# Mutating a nanobody against a DUF2063 domain-containing protein

The surface this nanobody covers is mostly helical, with loops at its edges, and mixes hydrophobic, polar and charged side chains. It belongs to a DUF2063 domain-containing protein from Verrucomicrobiaceae.

Target sequence: MTSSEARELSHLLARIGAHLDQSVAFVHDHDTPENFIEYRRAVGKLMGDMFLDVMTPLYHRFPELLPDYLQGPHEIPAAAYLPSFYTPKPVTSTSQERGLEGT

Starting nanobody: QVQLVEYGGGSVQAGGYLRLSCVASGSIGFIVKMGWYRQAPGKERELVASILVSGLTNYADSVKGRFTISRDNAKNTVYLQMNSLKPEDTAVYYCAATLFGLSGTTYWGQGTQVTVSS

Co-folded model of the target and the binder:
């Protein structure tokens, strides 16, 4: 596999991870708390296995692809995450970078 | 929908120690990195230590050998053991968590004050 082919695969895997995370938000907004808790647990395990067993070995083989949020050199373009599946409903959490209170 | 709460800040004498903890809660799919940043008055926020879900750590040069980061992935909790504290360690310490999937979105806590008296 070439570096260019590995880059395509890494962007696909990033998009899959984003869709799984969006599915957690979707279930949070549209199902009972009891069902959400179980769904999040199961999907969290899937995402963890994908990151540790699939993505981490890929980054080891192609260190130039390690994302910047993992202190690597690669900035994943925003377009790599599109199309989105679901945009979460608005929240009032501390999701801002500086940790300012959300309103 | 993610909330980070820091614990363990306070005042100590130089040479002392503190242990910080941070608990992440909310609609969290998977946290790939947790870490501690600090900001002193009039300075930019700087990385102190980070830890990946794999256990791989990164430390600022100014804290190597004195601070130890660890995490409990099951509890979505990160810890910072701070030994041999110096007055220059005085800052507000912020917990950060980077989620997998939302373009590596980073969430921040409200911060906890650490003050080291000479």

Nothing here is measured in a lab: all structures and outcomes are computational predictions. Each step mutates the working design, the best so far, and is compared with it. Residues are numbered sequentially along each chain rather than by an antibody scheme, and CDR1, CDR2 and CDR3 are the nanobody's variable loops.

## Step 1: V53M

The binder's V53, in CDR2, packs against target F51 and L52. How does a longer methionine fare there?

Predicted binding is reduced, and the variant has no reliable placement on the target. Short, branched valine may fit this hydrophobic spot better than a long, flexible chain. V53 stays.

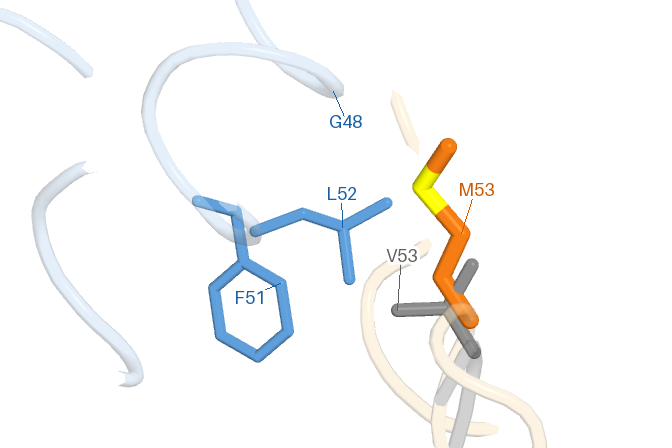
V53M beside target G48, F51 and L52; close-ups show old side chains in gray, new ones in orange and target residues in blue. Here and below, any dashes link polar atoms that lie close in one sampled model; only those that persist from model to model count as bonds in the text.

## Step 2: I28G

In CDR1, the binder's I28 only brushes target R40. What happens when its side chain is removed?

Predicted binding is essentially unchanged, so I28 stays. G28 makes a backbone hydrogen bond to target R40, while the binder's W108 stops packing on target E97. The isoleucine side chain seems to contribute little.

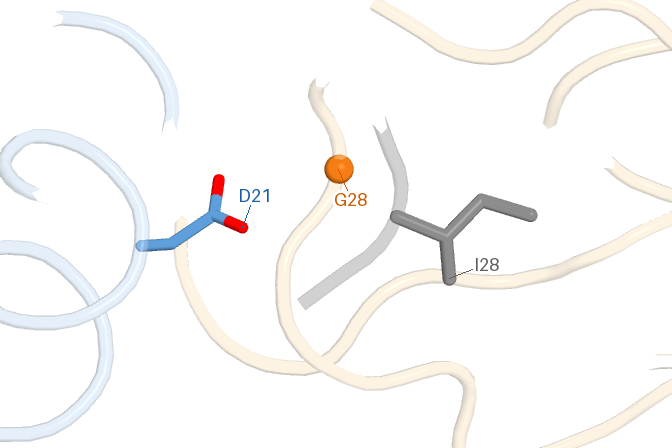
I28G with target D21.

## Step 3: F100P

The binder's F100, in CDR3, rests on target G17, M47, M50 and M55. What does proline do in its place?

The variant ranks worse and is dropped, with no dependable pose. Proline probably cannot cover the methionine-rich patch as a phenyl ring does, and it also constrains the backbone.

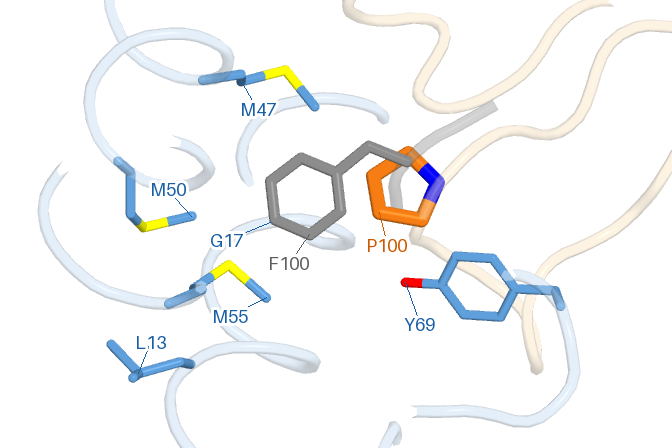
F100P among target L13, G17, M47, M50, M55 and Y69.

## Step 4: G29F

The binder's G29, in CDR1, lies in light contact with target D21, V24, G44 and M47. What is the effect of adding an aromatic ring?

The predicted effect is negative, and G29 stays. No convincing complex emerges, perhaps because the loop runs too close to the target helices to admit a large side chain.

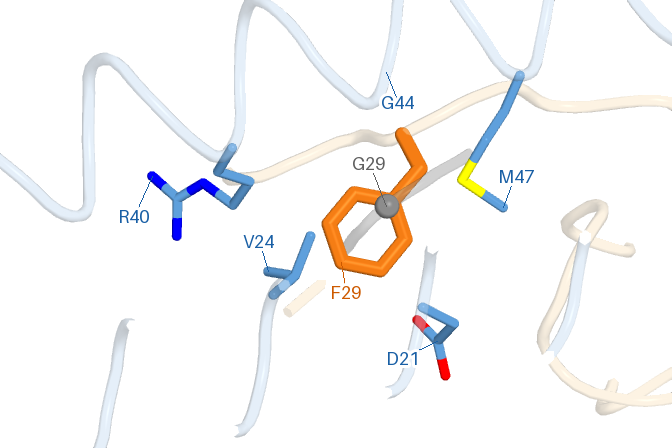
G29F with target D21, V24, R40, G44 and M47.

## Step 5: G29L, F30D and K33E

These mutations all fall in CDR1. G29 skims the same helices, F30 packs on target M47, G48 and F51, and K33 hydrogen-bonds to the backbone of target Y69. How does the combination rank?

It ranks worse, lacks a trustworthy pose and is discarded. Crowding at 29, a charge against hydrophobic surface at 30 and a lost hydrogen bond at 33 are all plausible causes, and cannot be separated here.

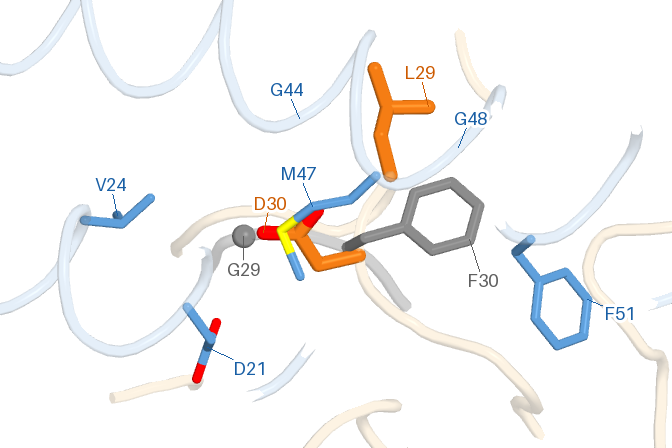
F30D and G29L near target D21, V24, G44, M47, G48 and F51.

## Step 6: T106P

The binder's T106, in CDR3, grazes target E97. What follows from a proline here?

The modelled interface improves, and T106P enters the working design. P106 makes no lasting target contact. The binder's F100 gains packing on target F51, while G26 loses its backbone hydrogen bond to target R40 and W108 its packing on target E97. The benefit may be indirect, with proline stiffening CDR3 in a useful shape.

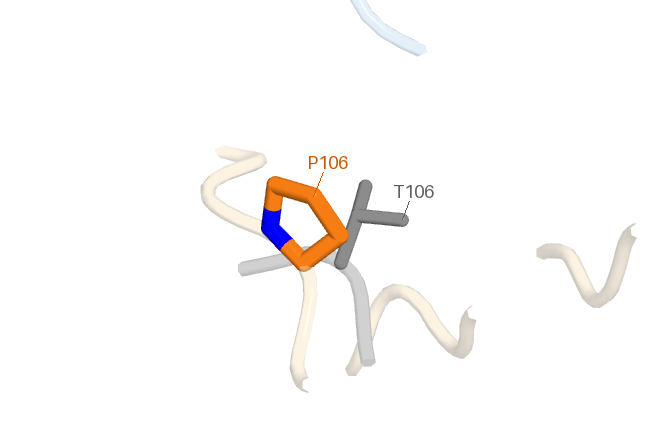
T106P, with no target residue near enough to draw.

## Step 7: S27N, N58L and G104L

The binder's S27 (CDR1) packs on target A25 and H28, while N58 (CDR2) brushes target Q71 and G104 (CDR3) brushes target Y69. What do these larger side chains do together?

Predicted binding is greatly reduced, and none is kept. Added bulk may obstruct the fit, but without a reliable pose or separate variants, no one mutation can be blamed.

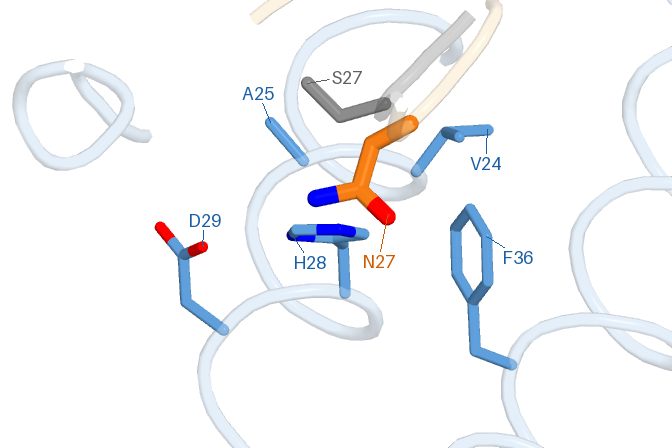
S27N near target V24, A25, H28, D29 and F36.

## Step 8: S103G

In CDR3, the binder's S103 packs against target Y81. How does glycine compare?

The two rank about equally, and serine stays. G103 only skims target Y69 and Y81, which suggests that the serine's packing is worth little.

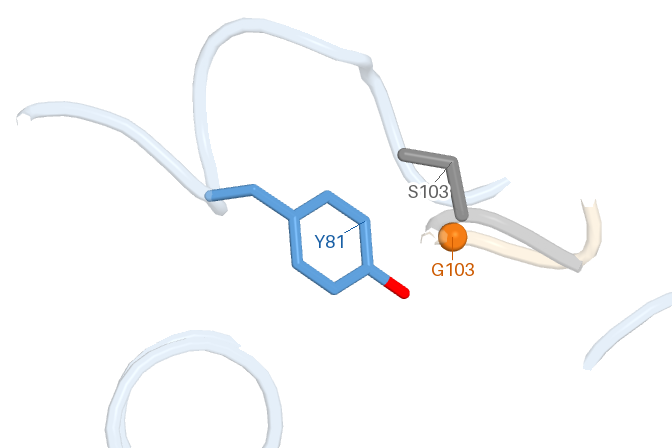
S103G beside target Y81.

## Step 9: L102R

The binder's L102, also in CDR3, makes marginal contact with target D21. What changes with arginine?

The mutation is computed to be favorable and is carried forward. R102 packs against target D21 and forms a salt bridge with it, although the binder's G29 loses a backbone hydrogen bond to that aspartate. A long, positive side chain likely suits the carboxylate better than leucine does.

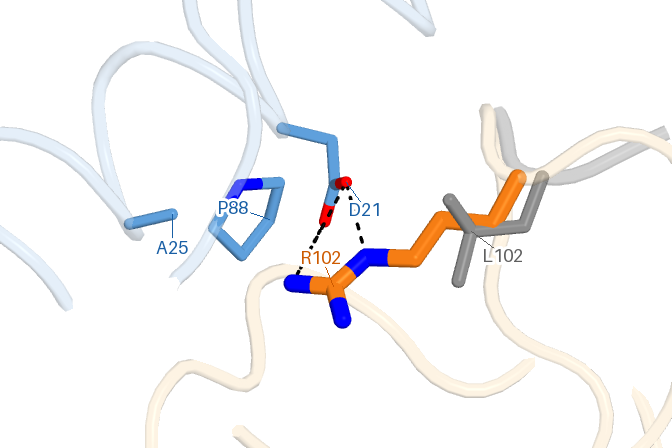
L102R with target D21, A25 and P88.

## Step 10: L99T

The binder's L99, in CDR3, also just reaches target D21. How does a small, polar threonine perform?

The modelled interface deteriorates sharply, so L99 stays. T99 hydrogen-bonds to target D21 and the binder's G26 regains its bond to target R40, but the pose shifts and R102 loses its packing and salt bridge with D21. The new bonds appear to be a poor trade, and leucine may also help shape the loop.

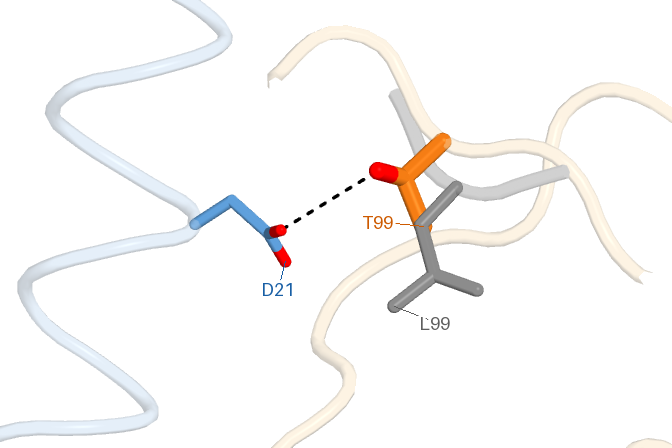
L99T beside target D21.

## Step 11: F100I

The binder's F100 now contacts target G17, M47, M50, F51 and M55. What results from swapping it for another hydrophobic residue, isoleucine?

Predicted binding is reduced, and F100 stays. I100 holds target F51 and M55 but loses G17, M47 and M50. Backbone hydrogen bonds from binder I28 to target R40 and binder G29 to target D21 do not compensate. The patch seems to need the ring's breadth as well as its hydrophobicity.

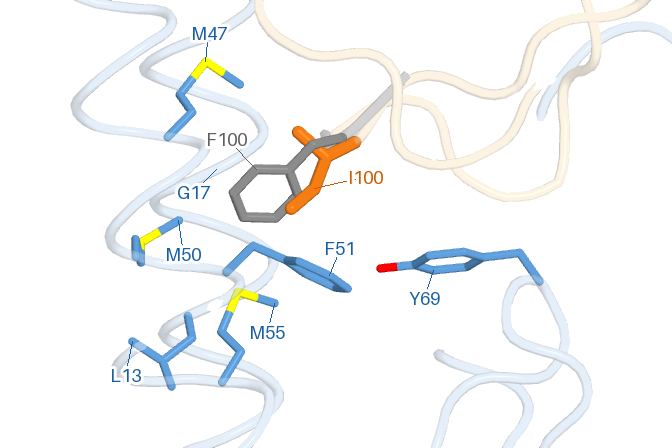
F100I among target L13, G17, M47, M50, F51, M55 and Y69.

## Step 12: S27D, G29E and F100L

The binder's S27 sits against target A25 and H28, G29 lies near target D21, and F100 covers the methionine patch. What comes of two acids in CDR1 and a leucine in CDR3?

The set is computed to be strongly unfavorable and is dropped, with no credible pose. E29 could crowd and repel target D21, and L100 could underfill the patch, but their shares and that of D27 are unknown.

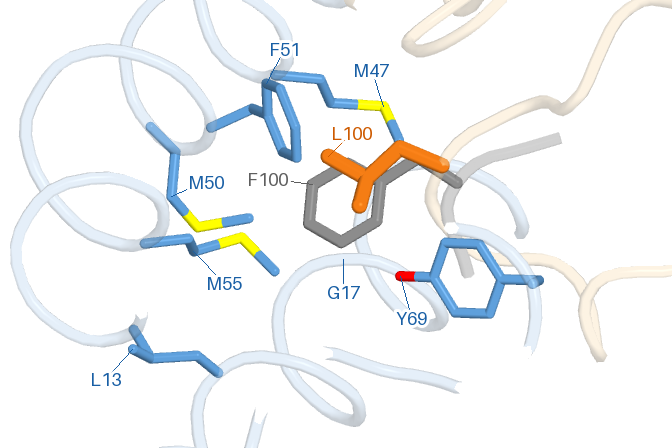
F100L among target L13, G17, M47, M50, F51, M55 and Y69.

## Step 13: R102N

The binder's R102 packs on target D21 and pairs with its charge. How does neutral, polar asparagine compare?

It ranks worse, so arginine remains. N102 has no persistent target contact. Together with step 9, this suggests that reach and positive charge matter here, and that polarity alone is insufficient.

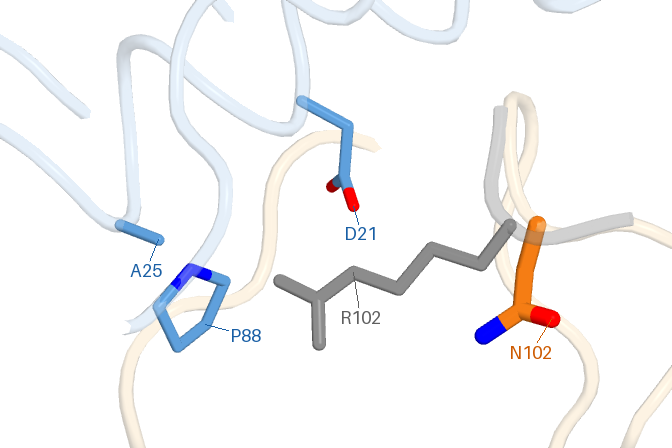
R102N with target D21, A25 and P88.

## Step 14: S27I

The binder's S27 packs on target A25 and H28. What does a hydrophobic isoleucine do there?

The predicted effect is strongly negative, and S27 stays. The pose moves: I27 makes a backbone hydrogen bond to target R40, binder I28 packs on target F36, and binder F30 leaves target F51. The site may fit only a small residue, which would also agree with the asparagine and aspartate variants.

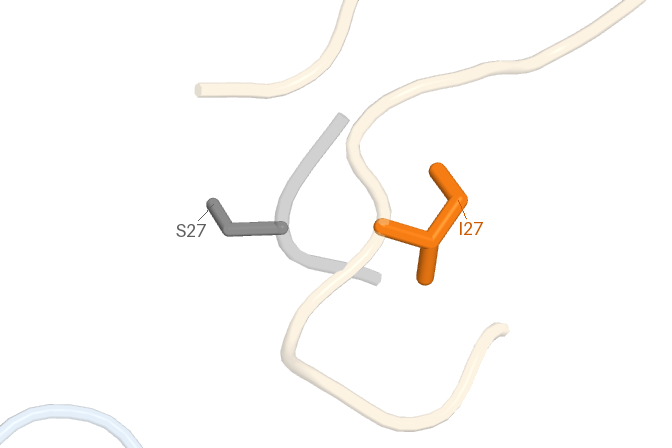
S27I, with no target residue near enough to draw.

## Step 15: G26R

In CDR1, the binder's G26 lightly touches target H28, F36 and R40. What is the effect of arginine at this position?

Predicted binding falls steeply, and glycine is retained. R26 finds no stable partner, the binder shifts, and its S27 comes off target A25. Bulk, repulsion from target R40 or the loss of glycine's backbone freedom could each be responsible.

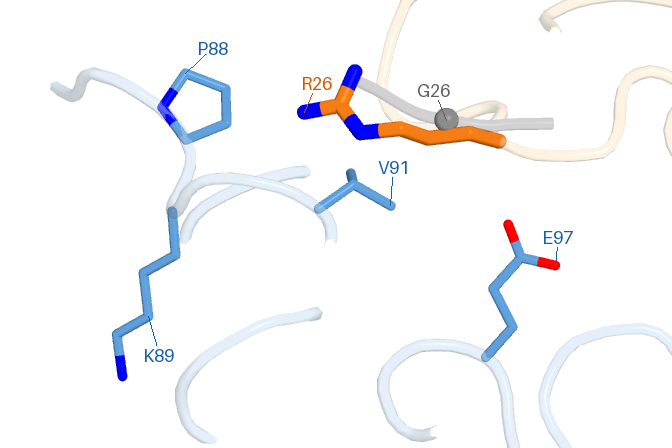
G26R with target P88, K89, V91 and E97.

## Step 16: I28F

The binder's I28 now grazes target V24 and R40. How does phenylalanine fare?

Predicted binding is improved, and I28F joins the working design. F28 itself only brushes target D21, V24 and R40, but backbone hydrogen bonds return from binder G26 to target R40 and from binder G29 to target D21. The ring may help seat CDR1, though its own light contacts do not explain the gain.

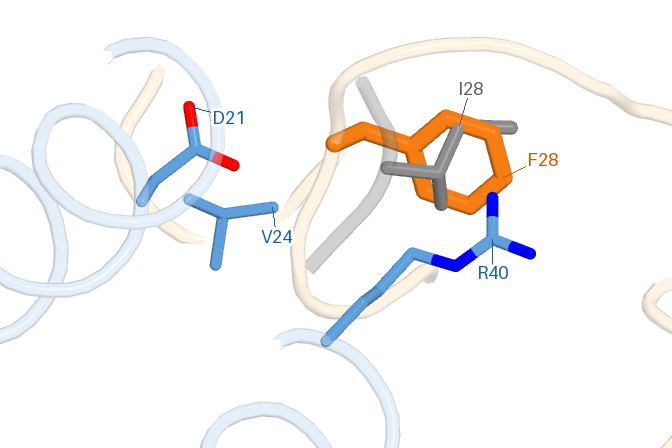
I28F with target D21, V24 and R40.

## Step 17: K33I, S54D and S103G

The binder's K33 hydrogen-bonds to the backbone of target Y69, S54 in CDR2 brushes target L52, and S103 by now has no regular target contact. How do these mutations rank together?

They rank better, and all three are carried forward. I33 packs on target Y69 and L70, while D54 and G103 merely graze target L52 and Y81, respectively. Binder V53 gains packing on target L52, and binder V32 loses it on target Y69. Hydrophobic contact at 33 is a plausible contributor, especially as S103G alone was neutral earlier, but the gain belongs to the set.

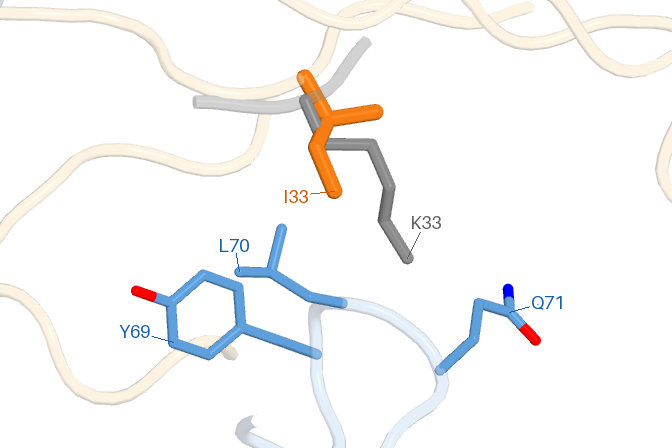
K33I beside target Y69, L70 and Q71.

## Step 18: G29N, F100P and R102G

The binder's G29 bonds through its backbone to target D21, F100 covers target G17 and the methionines, and R102 forms the salt bridge to D21. What happens when all three change?

The variant ranks far worse, has no reliable pose and is set aside. Each position has already given a worse prediction when mutated alone, so several losses probably combine.

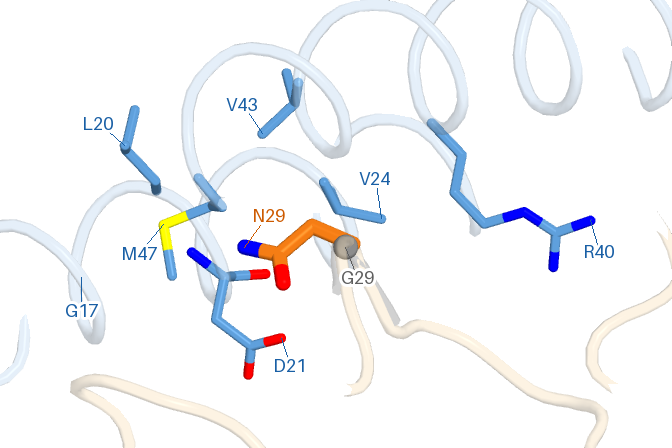
G29N with target G17, L20, D21, V24, R40, V43 and M47.

## Step 19: F28N, I33Q and L52N

The binder's F28 brushes target D21, V24 and R40, and I33 packs on target Y69 and L70. The binder's own L52, in CDR2, also packs on target L70. What do polar amides do at these positions?

The modelled interface deteriorates greatly, and none is kept. N28 skims target V24 and R40, N52 still packs on target L70, and Q33 touches L70 while hydrogen-bonding to target Q71 and the Y69 backbone. Binder V32 and N58 gain packing on target Y69 and Q71, respectively, while binder S27 leaves target A25. The contacts do not readily explain so large a drop. Hydrogen bonds may be poor substitutes for hydrophobic surface here, but no mutation is isolated.

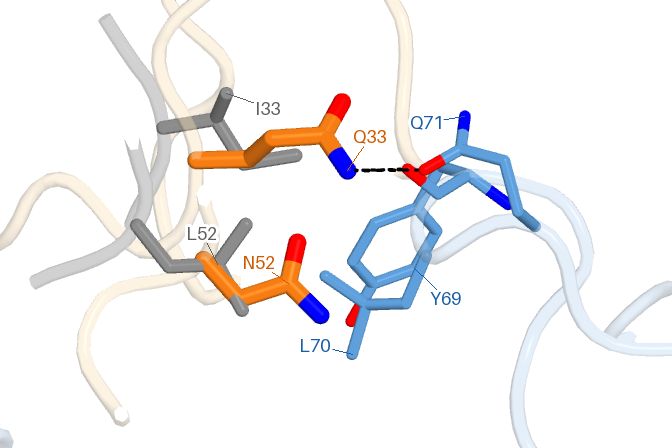
I33Q and L52N beside target Y69, L70 and Q71.

## What this target wants from a binder

The best design comes from step 17 and carries I28F, K33I, S54D, L102R, S103G and T106P. It ranks far better than the start, and its interface is predicted with confidence.

Final nanobody: QVQLVEYGGGSVQAGGYLRLSCVASGSFGFIVIMGWYRQAPGKERELVASILVDGLTNYADSVKGRFTISRDNAKNTVYLQMNSLKPEDTAVYYCAATLFGRGGTPYWGQGTQVTVSS

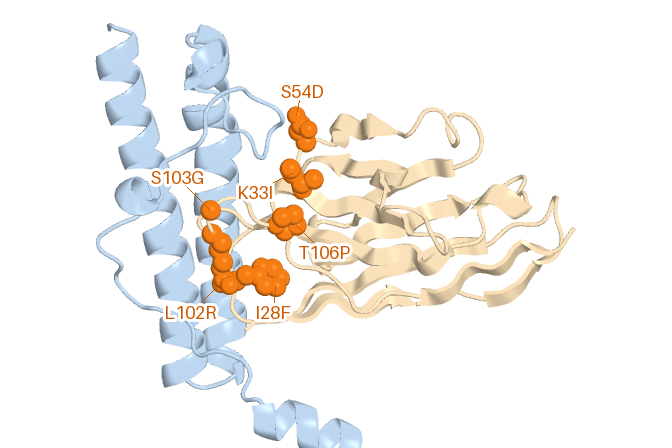
The whole final complex, with the target pale blue, the binder pale orange and side chains that differ from the start as orange spheres.

The predictions favor a broad aromatic ring at binder position 100, over target G17, M47, M50 and M55, and a long, positive side chain at 102, paired with target D21. Hydrophobic binder residues extend the interface: F30 on target M47 and G48, V32 on target F51, V53 on target F51 and L52, and I33 and L52 at the target's Y69–L70 loop. F30, I33 and binder L52 change only within sets, so the evidence for them is weaker, and V32 is never varied.

In CDR1, the predictions favor small residues at 26, 27 and 29, letting the backbone reach target R40 and D21, with phenylalanine at 28. In CDR3, L99 and P106 are preferred despite little direct contact, while 103 accepts serine or glycine.

They disfavor enlarging those small CDR1 residues, methionine at 53, replacing the ring at 100 with an aliphatic residue and giving up the salt bridge. An added hydrogen bond is no guarantee of better predicted binding, particularly when it costs packing or comes with a shifted pose.